# Designing a minibinder for the exposed strands of IscA

The binder covers a surface made mostly of β-strands, where hydrophobic side chains lie beside an acidic loop. This surface belongs to IscA, an iron-binding Fe-S cluster assembly protein from Actinomycetes.

Target sequence: MLALTENAVTVIRTLTEQSQAPDSSGLRIATEPTGPADADQTLRLLMSEAPQEGDQVLDAGGARLFLDGSAADFLDDKALDASVDSDGNVNFEVALQPEQ

Starting binder: NLSGRRRRVLVLQQPLLLLGGIEIILMVKEVPEDVSEEEEREYYRQFVEENIKRLERYIKEYSKLLGNPLARKNYENFKRMLEEFRRELEELNQ

The binder's second strand pairs with the backbone of target Gln41, Leu43 and Leu45, while its first strand lies against target Val94 and Leu96. All structures, and all judgments of how binding changes, are computed rather than measured. Each mutant is compared with the baseline, the best design so far, and substitutions are always in the binder.

## The second strand and the neighbouring helix

Against the baseline, isoleucine 24 to phenylalanine with glutamate 50 to phenylalanine is predicted to give a better binder. On the second strand, Phe24 keeps the backbone bond to target Leu45 and extends its packing from target Phe92 to Val90. On the helix, Phe50 meets target Asp38, replacing a carboxylate that only grazed target Asp40. Added packing or reduced repulsion could be responsible. Both substitutions are kept.

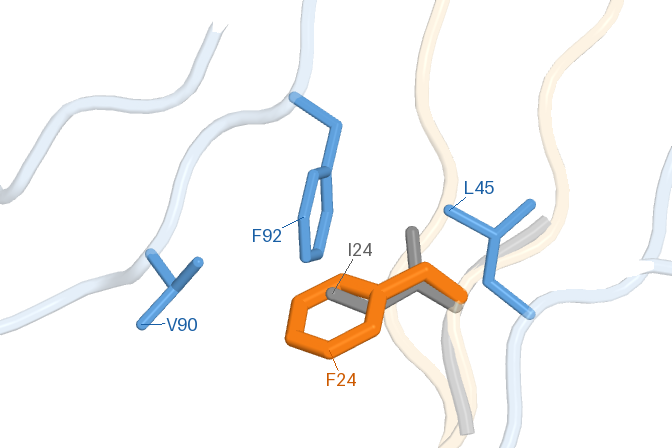
Isoleucine 24 (gray) to phenylalanine (orange), with target Leu45, Val90 and Phe92 in blue. Here and below, any dashes link polar atoms that lie close in one sampled model; the text goes by what most predictions agree on, which may be fewer bonds.

Swapping arginine 7 to asparagine and phenylalanine 50 to isoleucine is expected to weaken binding greatly. First-strand Asn7 still touches target Leu96, but Ile50 only brushes target Asp38 and Asp40. Losing the ring, the positive charge or both may matter. The baseline stands.

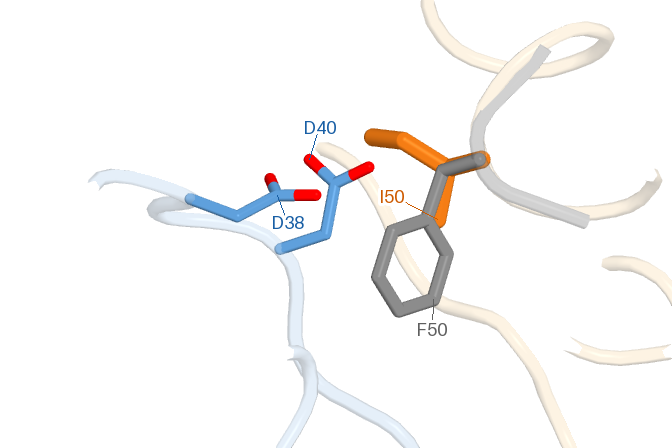
Phenylalanine 50 to isoleucine near target Asp38 and Asp40, with the old binder overlaid on the new pose.

According to the prediction, isoleucine 25 to lysine with leucine 26 to alanine makes the binder far worse at holding the target. In the baseline, binder Ile25 hardly meets the target, whereas Leu26 rests on target Leu45 and Phe92. The mutant cannot be placed reliably, so lost hydrophobic packing is only a guess at the cause.

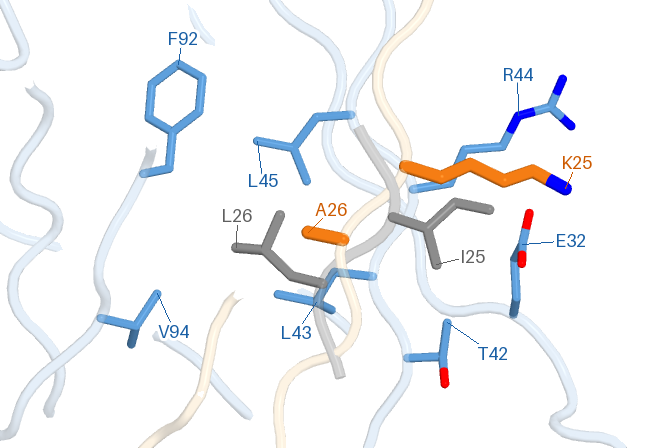
Isoleucine 25 to lysine and leucine 26 to alanine, near target Leu43, Arg44, Leu45 and Phe92.

## The first strand and outlying positions

For arginine 6 to valine with arginine 7 to glutamate, the computed verdict is detrimental. Val6, in the loop before the first strand, just reaches target Ala95, and Glu7 retains contact with target Leu96. These contacts explain little, though removing positive charge may suit this acidic target poorly.

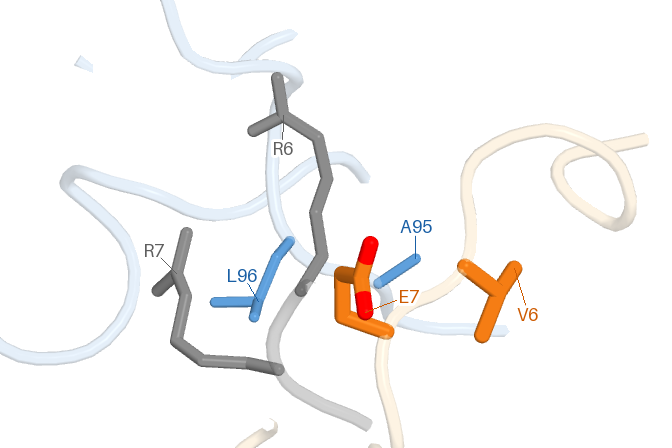
Arginine 6 to valine and arginine 7 to glutamate by target Ala95 and Leu96, with the old binder overlaid.

Relative to the baseline, valine 9 to isoleucine with lysine 29 to leucine is predicted to leave a poorer binder. First-strand Ile9 loses valine's packing against target Val94 and Leu96. Second-strand Leu29 touches target Ala39 but cannot donate lysine's hydrogen bond to the backbone of target Asp38. Either loss could account for the result.

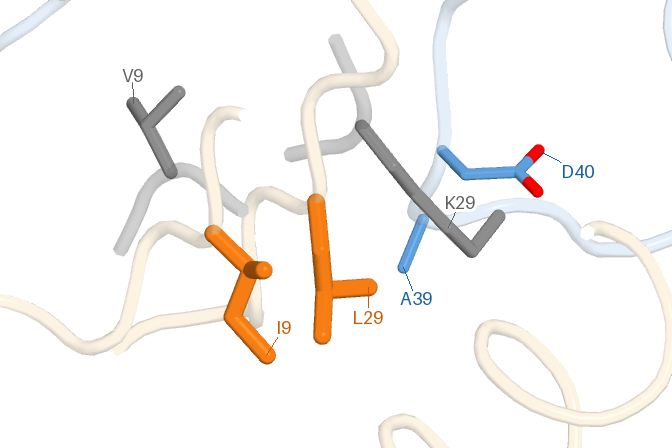
Valine 9 to isoleucine and lysine 29 to leucine, with target Ala39 and Asp40 and the old binder overlaid.

Changing arginine 8 to leucine is expected to yield a weaker binder. This first-strand arginine only skims target Leu96, and leucine makes no lasting contact. Direct contacts offer little explanation, but a positive charge has again been removed.

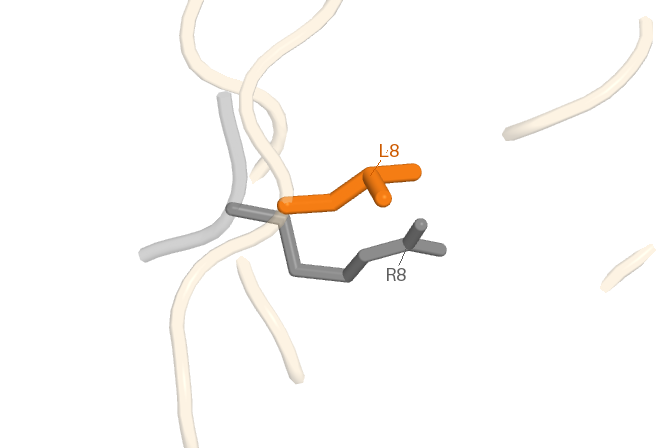
Arginine 8 to leucine, with no target residue close enough to draw.

In the prediction, serine 63 to glutamate with leucine 65 to lysine makes the binder about as good as before at holding the target. These helix and loop positions make no steady target contact in either version, which fits the outcome. Neither substitution is kept.

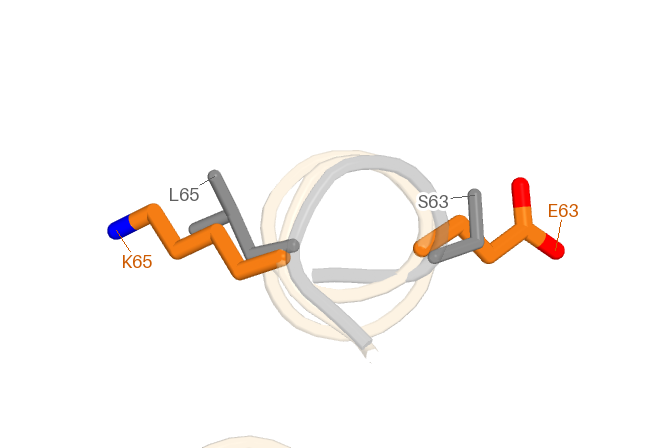
Serine 63 to glutamate and leucine 65 to lysine, away from the target, with the old binder overlaid.

## Along the paired strand to the acidic loop

The mutant carrying phenylalanine 24 to tyrosine and methionine 27 to tyrosine is computed to be beneficial. Tyr24 preserves the contacts with target Leu45, Val90 and Phe92. Tyr27 lies against target Thr42, whereas methionine touched target Pro36, and binder Val28 gains packing on target Leu43. Contacts change mainly around position 27, but neither substitution is tested alone. Both enter the baseline.

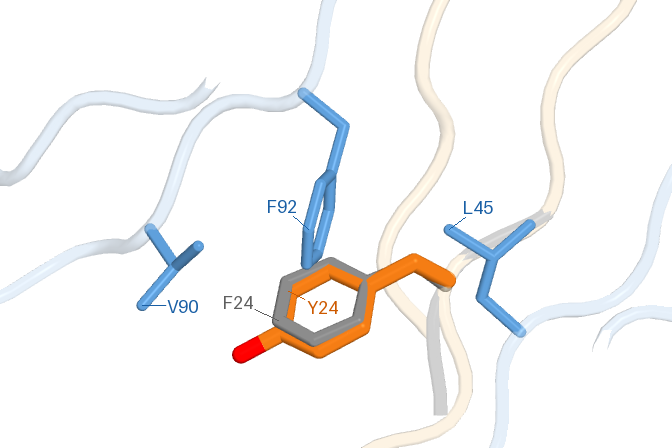
Phenylalanine 24 to tyrosine beside target Leu45, Val90 and Phe92.

Against this baseline, valine 28 to histidine is predicted to give a much poorer binder. His28 keeps its contacts with target Gln41 and Phe74 and reaches Val94, but loses the backbone bond to target Asp40 and the packing on Leu43. Binder Val11 also leaves target Val94. A larger, polar ring probably fits this hydrophobic site badly.

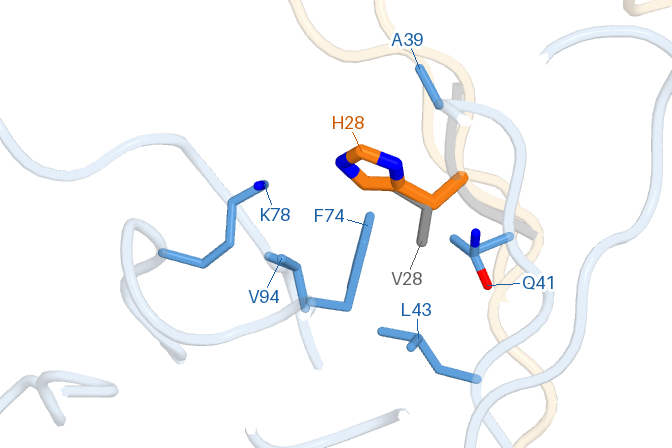
Valine 28 to histidine among target Gln41, Leu43, Phe74 and Val94.

Swapping glutamate 30 to histidine is expected to leave an about equally good binder. At this end of the second strand, a salt bridge to target Lys78 gives way to hydrogen bonds with target Asp40 and Lys78 and packing on Phe74 and Lys78. The exchange seems to balance, and Glu30 stays.

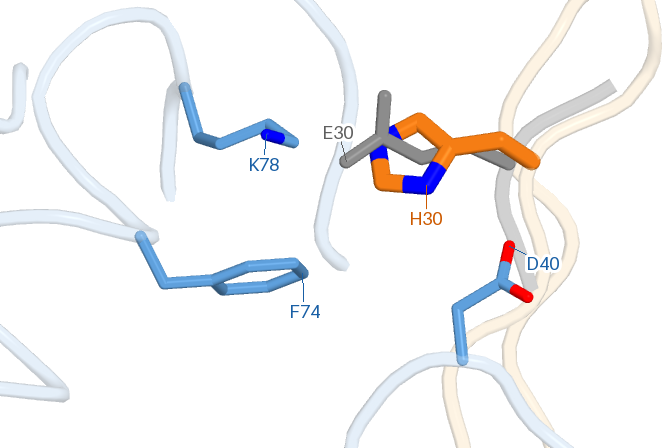
Glutamate 30 to histidine near target Asp40, Phe74 and Lys78.

According to the prediction, asparagine 1 to serine with tyrosine 43 to phenylalanine makes the binder better at holding the target. The terminal residue has no steady contact either way. On the binder's helix, Phe43 lacks tyrosine's hydroxyl and now meets target Ala39, a plausible nonpolar match. Other contacts shift too, including new packing of binder Tyr24 on target Leu45, so the credit is uncertain. Both are carried forward.

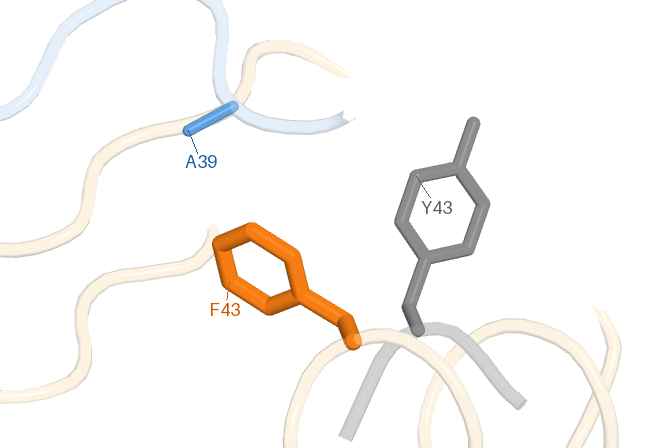
Tyrosine 43 to phenylalanine beside target Ala39, with the old binder overlaid.

For tyrosine 24 to lysine with leucine 26 to valine, the computed verdict is strongly detrimental. Both positions keep their backbone pairing. Lys24 gains hydrogen bonds to target Val90 and Asn91 but stops packing on target Leu45 and Val90, while the shorter Val26 no longer reaches target Phe92. Polar bonds apparently do not repay the lost hydrophobic cover.

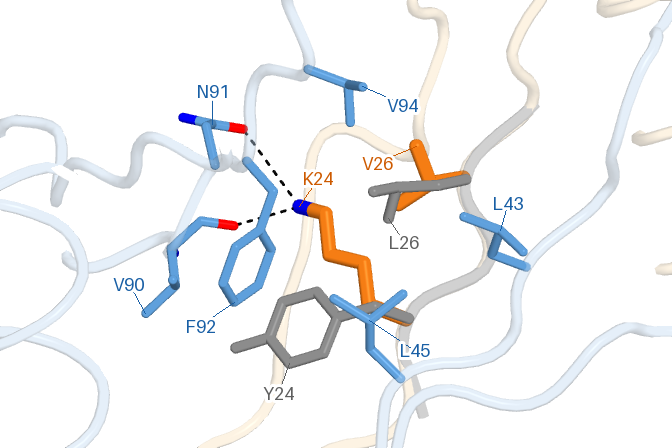
Tyrosine 24 to lysine and leucine 26 to valine, near target Leu45, Val90, Asn91 and Phe92.

Compared with the baseline, lysine 29 to tyrosine is predicted to make a poorer binder. The ring settles against target Asp38 and Ala39, but lysine's salt bridge to Asp38 is gone. Taken with the earlier leucine mutant, this suggests that the acidic loop prefers a positive partner here.

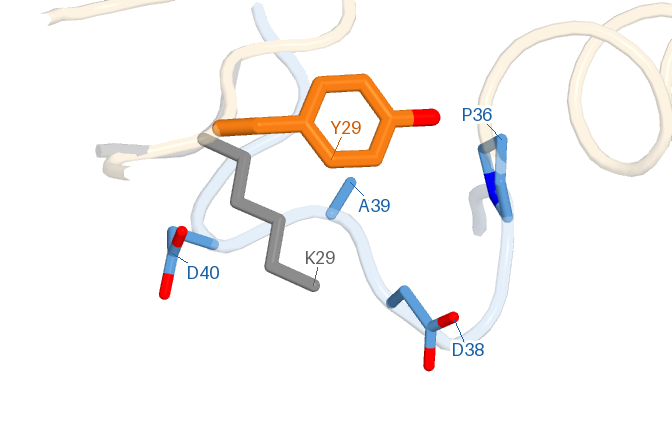
Lysine 29 to tyrosine by target Pro36, Asp38, Ala39 and Asp40.

## Both strands around target Phe92

Changing leucine 12 to phenylalanine is expected to produce a stronger binder. Neither side chain steadily touches the target from this first-strand position, so the effect is presumably indirect. Binder Gln13 regains a hydrogen bond to the backbone of target Val90, and binder Tyr27 gains packing and a hydrogen bond with target Asp38. Phe12 joins the baseline.

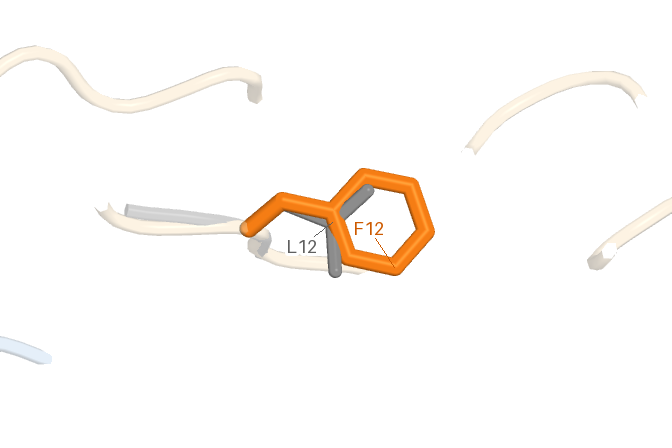
Leucine 12 to phenylalanine, with no target residue near enough to show.

In the prediction, leucine 26 to tyrosine makes the binder far worse at holding the target. Tyr26 keeps leucine's contacts and adds a hydrogen bond to the backbone of target Phe92. However, binder Gln13 loses its bonds to the backbone of target Val90 and Phe92, bonding to Asn91 instead. The longer side chain may displace it.

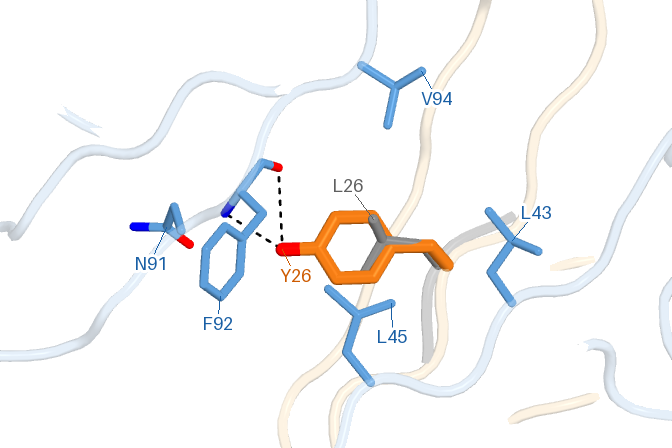
Leucine 26 to tyrosine among target Leu43, Leu45, Asn91 and Phe92.

The mutant combining leucine 26 to phenylalanine and glutamate 30 to aspartate is computed to be detrimental. Phe26 retains leucine's contacts, but binder Gln13 again loses its bond to target Val90, which may reflect crowding. Asp30 gives up contacts with target Asp40 and Leu96, forming a salt bridge with target Lys78 near the like-charged Asp77. Either substitution could be responsible.

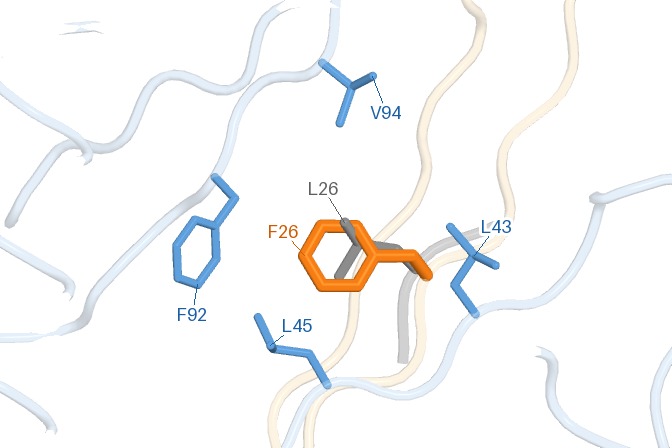
Leucine 26 to phenylalanine among target Leu43, Leu45, Phe92 and Val94.

Against the baseline, tyrosine 24 to glutamate with tyrosine 27 to alanine is predicted to leave a poorer binder. Glu24 keeps the backbone pairing and touches target Phe92, but no longer covers target Leu45 and Val90. Ala27 loses the ring's contacts with target Pro36, Asp38 and Ala39. Both losses plausibly contribute.

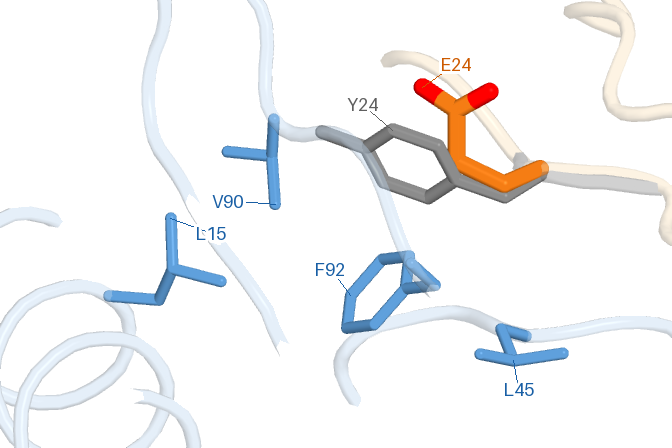
Tyrosine 24 to glutamate near target Leu15, Leu45, Val90 and Phe92.

## The whole interface

The best design carries Ser1, Phe12, Tyr24, Tyr27, Phe43 and Phe50. It is predicted to bind far better than the starting binder, with a confidently modelled interface.

Final binder: SLSGRRRRVLVFQQPLLLLGGIEYILYVKEVPEDVSEEEEREFYRQFVEFNIKRLERYIKEYSKLLGNPLARKNYENFKRMLEEFRRELEELNQ

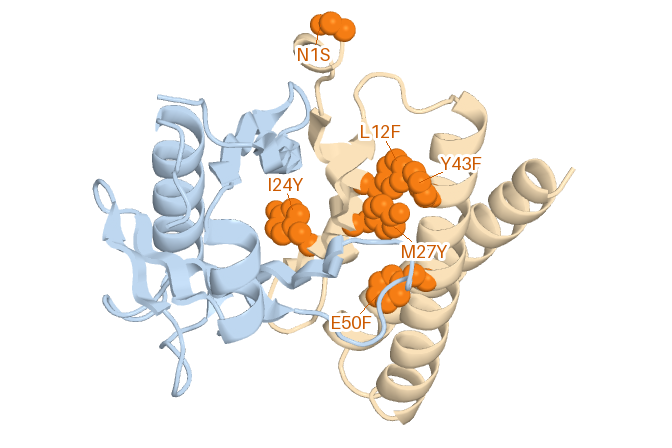
The final complex, with the target pale blue, the binder pale orange and side chains changed from the start as orange spheres.

The predictions favor a second strand paired with the target's backbone through binder positions 24, 26 and 28. They favor an aromatic ring at 24 over target Val90 and Phe92, leucine at 26 against target Leu45 and Phe92, and compact valine at 28 against target Phe74. Alongside, binder Val9 and Val11 cover target Val94, and binder Gln13 bonds to the target's backbone. At the acidic loop, the favored designs have lysine at binder position 29 and rings at 27 and 50, although the evidence for these rings, like that at 24, comes from paired substitutions. Binder Phe12 appears to help indirectly.

The predictions argue against rings at binder positions 26 and 28 and, less certainly, against shrinking 26 or placing a charge at 24. They also disfavor removing binder Lys29 or the arginines at the start of the first strand.